Client: The target is an RNA polymerase sigma factor 70 region 4 type 2 domain-containing protein from the Patescibacteria group, possibly just one domain: MNSRQQFEEIYLKYSDKIYRYVYLSINDPYLAEDIVSEVFLRVWRKWSKIKLNFIQALLYKIAKNIIVDLYRKQKNRRQISLEETMERGIEPFYDQKLIENLHKDDNIQKLNQQIKLLPQNLKEVLILRFINEMSAREVGVALDMTEVNVRVLQYRAIKKLKEVIKNE

The starting design is an 84-residue minibinder: SETMTDKILKSLIRVAKKNKKILEEANMPGLAEMLSEIIEEMEKVLAEGTPDEKMDAAIKYYLELVYIAQLAFREARRRARAAQ

Predicted structure:
């Protein structure tokens, strides 16, 4: 199997997962597509140096670095939150009925609001653990932290969500 | 009486069933199949799970339902561009 075929298989396997992680962080569907494209371009530029058995962690590390750099540049500019994006109507270029059905439900919206209030590092751990089904060790490699710290952050995220739901 | 976590899981199941019909009508059977599997898992946890298992499931499956909605959005956008 040649390098181009291996790269295409990696793109097909991970593109949607990287998109989900990126979109959670920036809440802009078009910018998220641009960031995903940049992630895979950087992987291709470094192809000869990449160890494929670490490719998932590498993809998320690259994505995080791009997002961090974007936030550093936006430190001199106003940062757009999920609430501002929804108010501006950026989300609904297409019929978003699936998201609307989720977020118009009062019980689900309570959970959504609390997830939005989580610090970024807690949200990242939840996404990588639950959506990408990465082990705590794999998440630690991706986020450059220990497995123990990943488990602590996951516990804190869940505890924070449970506290709000319990206080209903 | 019913816990708030039970209410959240029941709401997730109801919305997942509604969204599954929308995905079927949009000819996205792979995503509809993912929702079928999630609905079965949520129904099992609602019936048999401990309070902690139910809360973990509510968080996990909410995030998965948002993920499936995002995949559907990406697919719809791809189809629109291909039609140009």
């Amino acid at each position: 199997m040649n390098s181009r075929q291996q790269f295409e298989e990696i793109y097909l396997k991970y593109s949607d997962k990287i998109y989900r992680y990126v979109y959670l962080s920036i809440n802009d569907p078009y910018l998220a597509e641009d960031i995903v494209s940049e992630v895979f371009l950087r992987v291709w530029r470094k192809w000869s140096k990449i160890k494929l058995n670490f490719i998932q962690a590498l993809l998320y590390k690259i994505a995080k670095n791009i997002i961090v750099d974007l936030y550093r540049k936006q430190k001199n500019r106003r940062q757009i939150s999920l609430e501002e994006t929804m108010e501006r109507g950026i989300e609904p270029f297409y019929d978003q009925k699936l998201i609307e059905n989720l977020h118009k439900d009062d019980n689900i919206q309570k959970l959504n609001q609390q997830i939005k209030l989580l610090p970024q590092n807690l949200k990242e751990v939840l996404i990588l653990r639950f959506i990408n089904e990465m082990s705590a060790r794999e998440v630690g490699v991706a986020l450059d932290m220990t497995e123990v710290n990943v488990r602590v952050l996951q516990y804190r995220a869940i505890k924070k969500l449970k506290e709000v739901i319990k206080n209903e | 009486s019913e816990t708030m976590t039970d209410k959240i899981l029941k709401s997730l199941i109801r919305v997942a069933k509604k969204n599954k019909k929308i995905l079927e009508e949009a000819n996205m059977p792979g995503l509809a199949e993912m929702l079928s599997e999630i609905i079965e898992e949520m129904e099992k946890v609602l019936a048999e799970g401990t309070p902690d298992e139910k809360m973990d499931a509510a968080i996990k499956y909410y995030l998965e339902l948002v993920y499936i909605a995002q995949l559907a959005f990406r697919e719809a956008r791809r189809r629109a561009r291909a039609a140009q």

How does it sit?

Consultant: Every structure here is a computed model of the complex, so the outcomes are predicted, not measured. The binder's first helix lies along target Lys97 to Leu111. Its third helix runs from target Lys162, across hydrophobic Phe130 and Ile131, to target Tyr19, Arg20 and Glu33. Along the way, binder Tyr62 hydrogen-bonds to target His103 and Asn112.

Client: What about Ser11Thr, Lys18Thr, Ile22Leu and Arg74Leu in the binder? Ser11 hydrogen-bonds to target Asp105 and Asn107, Lys18 meets target Asn101, and Ile22 meets target Lys97 and Leu98. Arg74 forms salt bridges with target Asp16 and Glu33.

Consultant: This is expected to reduce affinity, so the starting design remains the current lead. Thr11 loses both hydrogen bonds, and Leu74 touches only target Tyr19. Losing polar links may explain it, though no change is isolated.

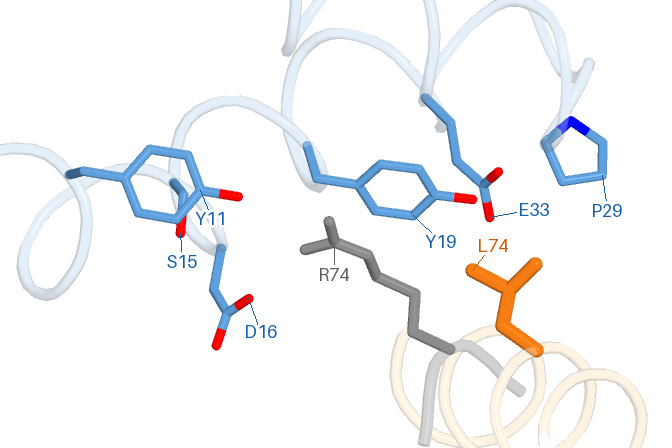
Arg74Leu near target Asp16, Tyr19 and Glu33, with the old side chain gray, the new one orange and target residues blue. These views use one predicted model apiece and draw its polar contacts as dashes; the text counts only contacts that most of the models share.

Client: And Leu12His, Ile59Lys, Tyr67Lys and Arg74Lys? Besides Arg74's salt bridges, Leu12 touches target Ile108, Ile59 target Phe130, Ile158 and Leu161, and Tyr67 target Arg20 and Ile131.

Consultant: The modelled interface deteriorates sharply. The binder cannot be placed reliably, so its contacts are unknown. A charge in the hydrophobic patch around position 59 is one plausible cause.

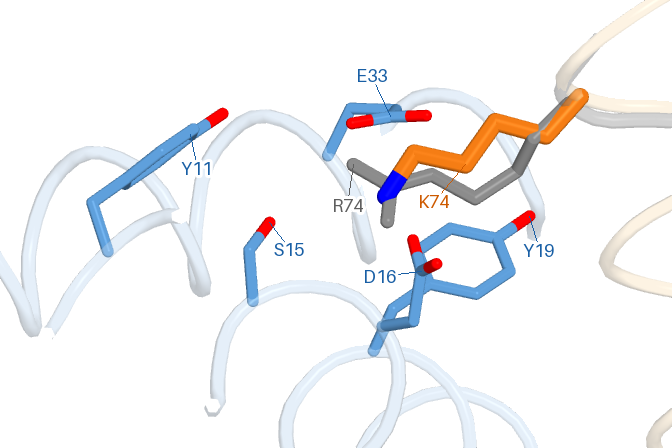
Arg74Lys, overlaid on the earlier pose, near target Asp16 and Glu33.

Client: What does Gln70Ser do? This third-helix glutamine rests against target Arg20 and Tyr23.

Consultant: It is expected to enhance affinity, and this design becomes the current lead. Ser70 contacts target Tyr19 and Tyr23. Binder Val66 now reaches target Leu24, and Lys60 pairs with target Glu133. The smaller side chain probably lets the helix settle more snugly.

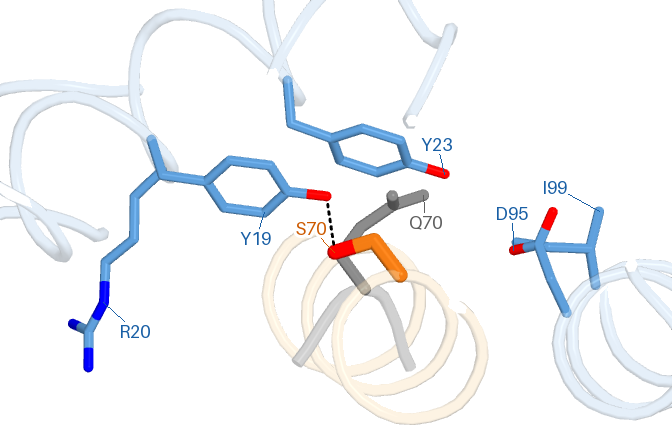
Gln70Ser beside target Tyr19, Arg20 and Tyr23.

Client: How about Leu12Phe, Lys18Phe and Leu65Ile? The old residues touch target Ile108, Asn101 and Leu102, respectively.

Consultant: Expected affinity is greatly reduced. Phe12 additionally reaches target Leu111, while binder Ile8 loses it; Phe18 and Ile65 keep the old partners. The ring at 12 may crowd its neighbours, but the other changes could contribute.

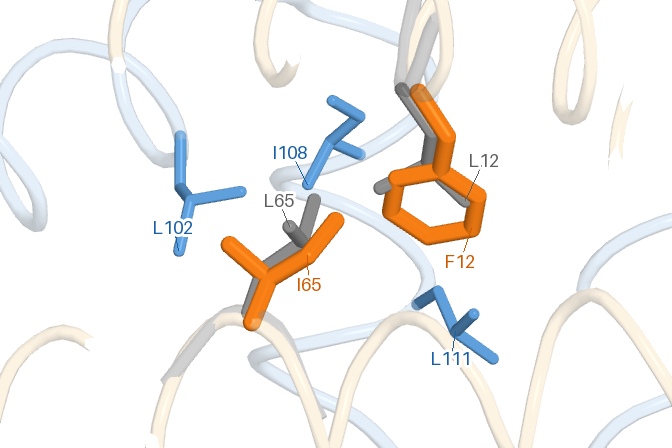
Leu12Phe and Leu65Ile with target Leu102, Ile108 and Leu111.

Client: Take Ile8Val, Glu64Pro, Tyr67Trp and Arg74Thr. Ile8 meets target Asn107, Leu111 and Ile165, and Glu64 target Ile131. Tyr67 hydrogen-bonds to target Asp16 and Arg20, while Arg74 pairs with target Glu33.

Consultant: Together they make the modelled interface deteriorate badly. Those hydrogen bonds and the salt bridge disappear, and Val8 only grazes the target. Pro64 still touches target Ile131 but, lacking a backbone amide hydrogen, probably disrupts the third helix.

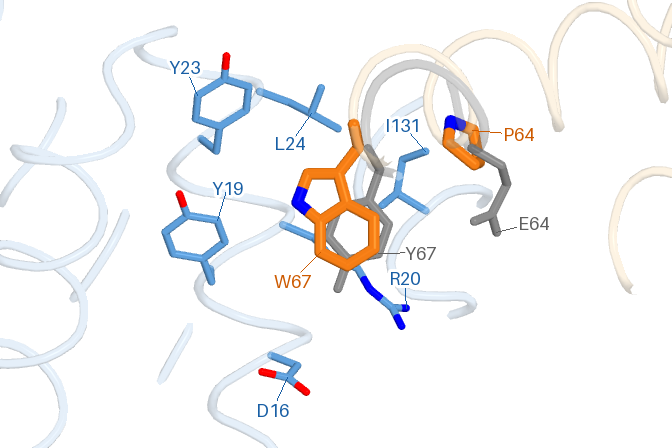
Tyr67Trp and Glu64Pro with target Asp16, Arg20 and Ile131.

Client: What of Ser11Thr, Leu23Tyr and Leu65Phe? Ser11 bonds to target Asp105 and Asn107, and the leucines touch target Leu98 and Leu102, respectively.

Consultant: These are expected to reduce affinity substantially. Thr11 keeps only the Asp105 bond. Tyr23 stays on target Leu98, which binder Ile22 loses, and Phe65 adds target Ile99. Two new rings may be too bulky here.

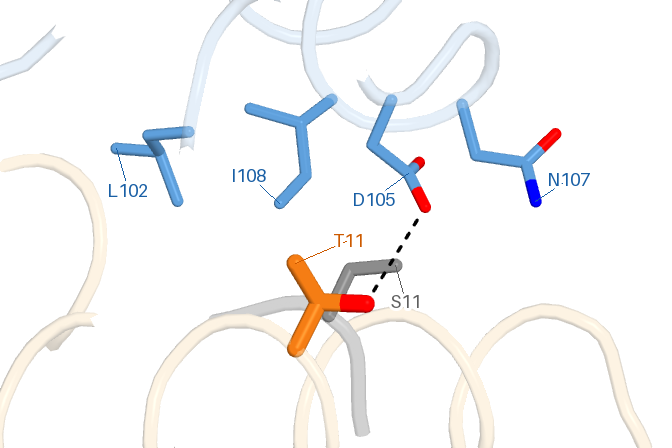
Ser11Thr beside target Asp105, Asn107 and Ile108.

Client: And Ile59Arg, Tyr62Gln and Arg77Met? Ile59 lies on target Phe130 and Leu161. Hydrogen-bonded Tyr62 nestles among target Ile108, Leu111 and Ile115, and Arg77 pairs with target Glu33.

Consultant: The modelled interface deteriorates severely, leaving no trustworthy placement to read contacts from. As with lysine earlier, charge at 59 is suspect, and losing the central aromatic ring could compound it.

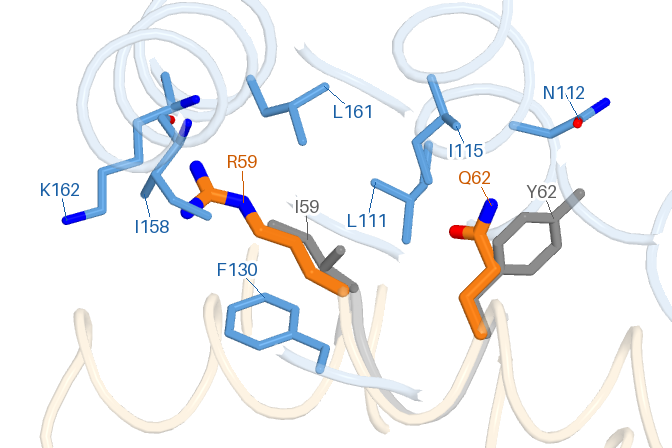
Tyr62Gln and Ile59Arg, overlaid on the earlier pose, near target Asn112, Ile115 and Phe130.

Client: Consider Leu63Trp, Leu65Met, Val66Lys and Phe73His. Leu63 touches target Leu24 and Ile131, Leu65 target Leu102, and Val66 target Tyr23, Leu24 and Ile99. Phe73's target partners include Pro29, Tyr30 and Asp95.

Consultant: The modelled interface improves, and all four enter the current lead. Trp63 keeps leucine's partners and adds target Ile115, Lys123, Leu126 and Ile127, while Met65 stays on Leu102. Lys66 hydrogen-bonds to target Asn27, and His73 to target Tyr30 and Asp95. Tryptophan seems to fill a roomy hydrophobic hollow while the polar residues find partners, but credit belongs to the set.

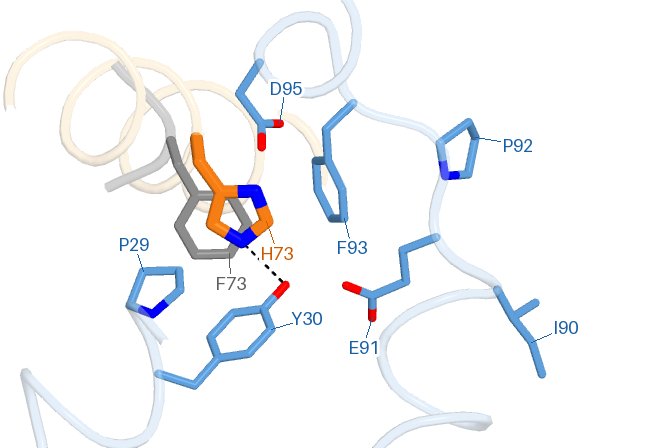
Phe73His among target Pro29, Tyr30 and Asp95.

Client: What about Met4Gln, Ser11Thr, Ala58Lys and Glu64Lys? Met4 touches target Lys110, Ile165 and Glu168, Ser11 has its hydrogen bonds, Ala58 grazes target Leu111, and Glu64 pairs with target Arg20.

Consultant: Predicted affinity is essentially unchanged, so none is kept. Gln4 hydrogen-bonds to target Asn107, Lys58 lies against target Leu111, and Lys64 pairs with target Glu133. These gains may offset the bonds lost at Thr11.

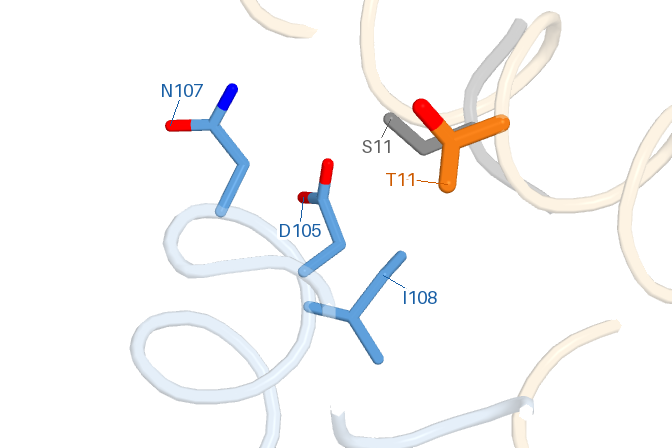
Ser11Thr with target Asp105, Asn107 and Ile108.

Client: And Met4Asn, Ala58Leu, Lys60Gly and Ala69Leu? Met4 and Ala58 sit as before, Lys60 pairs with target Glu133, and Ala69 meets target Leu98 and Ile99.

Consultant: This design is expected to reduce affinity markedly. Asn4 bonds to the target backbone and both leucines contact the alanines' partners, but Gly60 forfeits the salt bridge. Glycine may loosen the helix, and the leucines may overfill tight spaces.

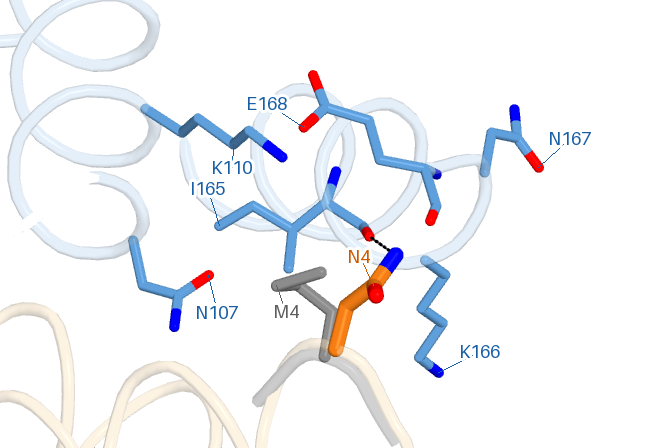
Met4Asn near target Lys110, Ile165 and Glu168.

Client: How does Asp56Ser fare? Asp56, in the third helix, rests on target Phe130.

Consultant: The modelled interface holds about steady, and the current lead stays. Ser56 touches the same ring, suggesting that this contact needs no negative charge.

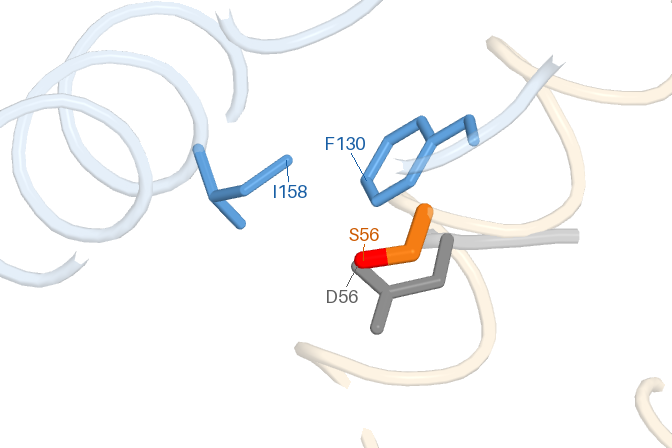
Asp56Ser beside target Phe130 and Ile158.

Client: What of Ser11Leu, Val15Thr, Ala26Met and Asp52Glu? Ser11 bonds as before, Val15 touches target Asn101, Leu102 and Ile108, Ala26 meets target Tyr94, and Asp52 pairs with target Lys162.

Consultant: A large reduction in affinity is expected. Leu11 cannot make serine's hydrogen bonds, Thr15 loses Ile108, Met26 finds no stable partner, and Glu52 loses the salt bridge. Several losses probably add up.

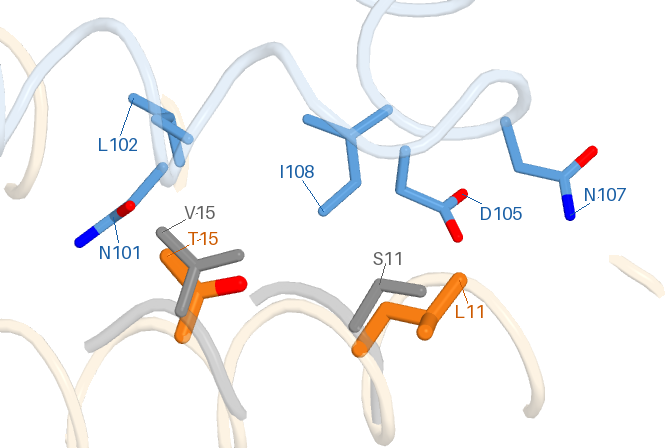
Val15Thr and Ser11Leu with target Leu102, Asp105 and Ile108.

Client: Take Met4Glu, Glu64Met and Ala76Gly. Met4 lies against target Lys110, Ile165 and Glu168, Glu64 contacts target Arg20 and Ile131, and Ala76 skims target Tyr94.

Consultant: They are expected to enhance affinity, and the current lead takes all three. Glu4 forms a salt bridge with target Lys110. Met64 gives up the Arg20 bridge but keeps Ile131, and Gly76 still skims Tyr94. Charge pairing at 4 and a nonpolar residue at 64 may both help, though their shares cannot be separated.

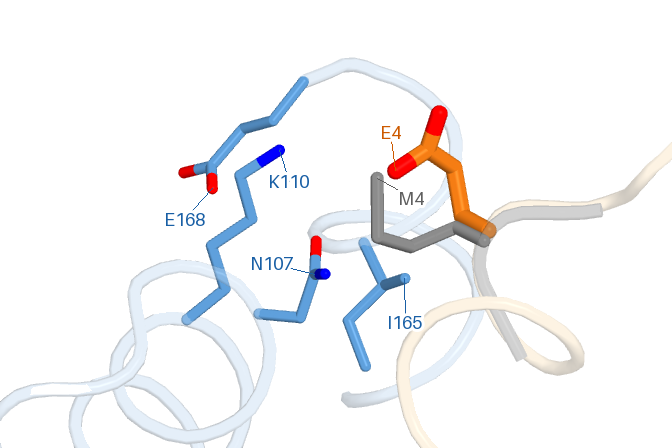
Met4Glu near target Asn107, Lys110 and Ile165.

Client: How about Asp52Glu, Tyr67Gln and Arg77Lys? Asp52 pairs with target Lys162, and Arg77 with target Glu33. Tyr67 bonds to target Asp16 and lies on target Tyr19 and Arg20.

Consultant: Here the modelled interface deteriorates steeply. Both salt bridges vanish although the charges are preserved, so reach and geometry probably matter. Gln67 bonds to the backbone of target Arg20 but loses Asp16 and Tyr19.

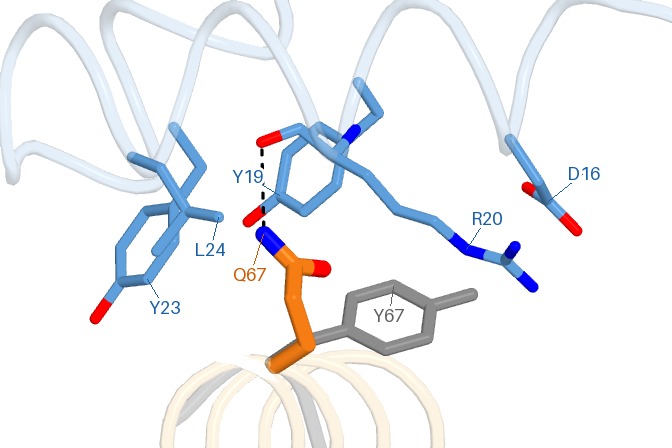
Tyr67Gln among target Asp16, Tyr19, Arg20 and Leu24.

Client: And Glu4Gln, Leu12Ala, Ile22Leu and Tyr67Phe? Glu4 pairs with target Lys110, Leu12 touches target Ile108, Ile22 meets target Lys97 and Leu98, and Tyr67 bonds to target Asp16.

Consultant: The combination is expected to reduce affinity greatly. Gln4 trades the salt bridge for a hydrogen bond to target Asn107, Ala12 hardly reaches Ile108, and Leu22 loses Lys97. Phe67 keeps its ring contacts but has no hydroxyl for Asp16. Any of these losses could contribute.

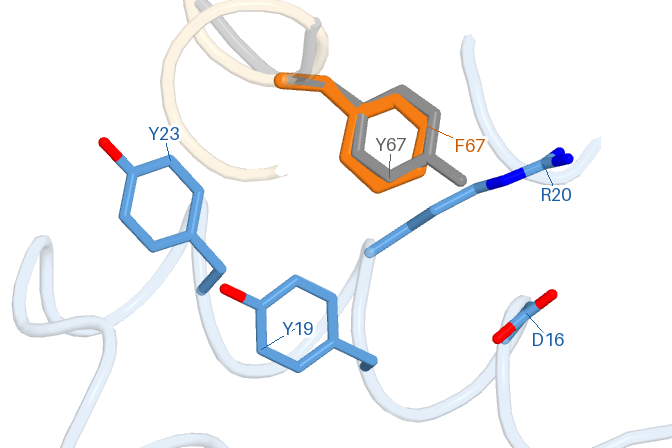
Tyr67Phe beside target Asp16, Tyr19 and Arg20.

Client: What does Leu12Met do alone, where leucine touches target Ile108?

Consultant: Expected affinity stays about level, so leucine remains. Met12 makes the same contact, and a flexible hydrophobic chain of similar size apparently serves equally well.

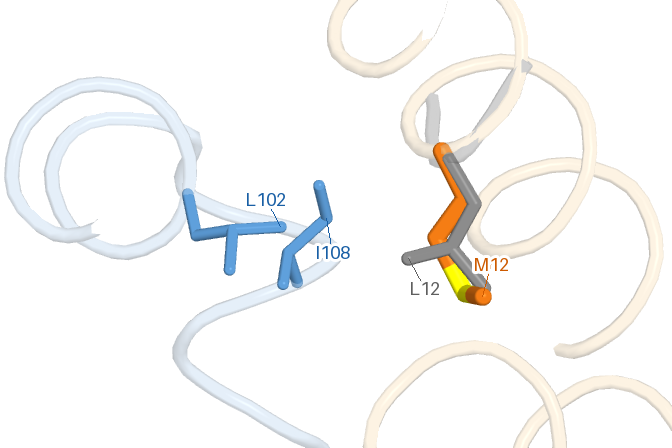
Leu12Met with target Leu102 and Ile108.

Client: And Ala58Tyr? This third-helix alanine only brushes target Leu111.

Consultant: With this single change, the modelled interface deteriorates sharply. Tyr58 contacts target Leu111 and Ile165, while binder Ile8 loses Leu111. The rigid ring probably intrudes on the first helix's packing, whereas the lysine tolerated in an earlier combination could bend aside.

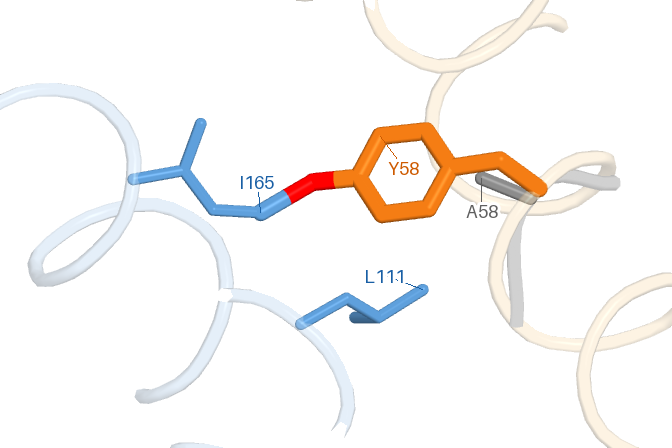
Ala58Tyr beside target Leu111 and Ile165.

Client: Which design comes out best?

Consultant: The one carrying Met4Glu, Leu63Trp, Glu64Met, Leu65Met, Val66Lys, Gln70Ser, Phe73His and Ala76Gly. Its interface is confidently modelled and much improved over the start: SETETDKILKSLIRVAKKNKKILEEANMPGLAEMLSEIIEEMEKVLAEGTPDEKMDAAIKYYWMMKYIASLAHREGRRRARAAQ

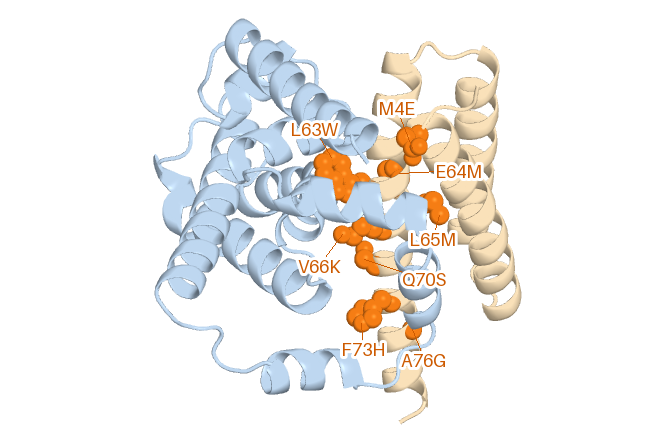
The final complex, with the target pale blue, the binder pale orange and side chains that differ from the start as orange spheres.

Client: So what does this target want from a binder?

Consultant: The predictions favor a hydrophobic centre on the binder's third helix: Ile59 against target Phe130 and Leu161, Tyr62 packing while it bonds to target His103 and Asn112, and a large aromatic at 63. On the first helix, they favor aliphatic residues at 8, 12 and 15 against target Leu102, Ile108 and Leu111, with leucine or methionine at 12. Small serine at 70 is the only gain traced to a single change.

Around that centre, they favor well-placed polar partners: binder Glu4 for target Lys110, Ser11 for target Asp105 and Asn107, Asp52 for target Lys162, Lys60 for target Glu133, Tyr67 for target Asp16, and arginines at 74 and 77 for target Glu33. Position 56 accepts aspartate or serine.

They disfavor tyrosine at 58. Less certainly, because these changes come in groups, they disfavor positive charge at 59, proline at 64, glycine at 60, rings or alanine at 12, and even conservative swaps that break a salt bridge.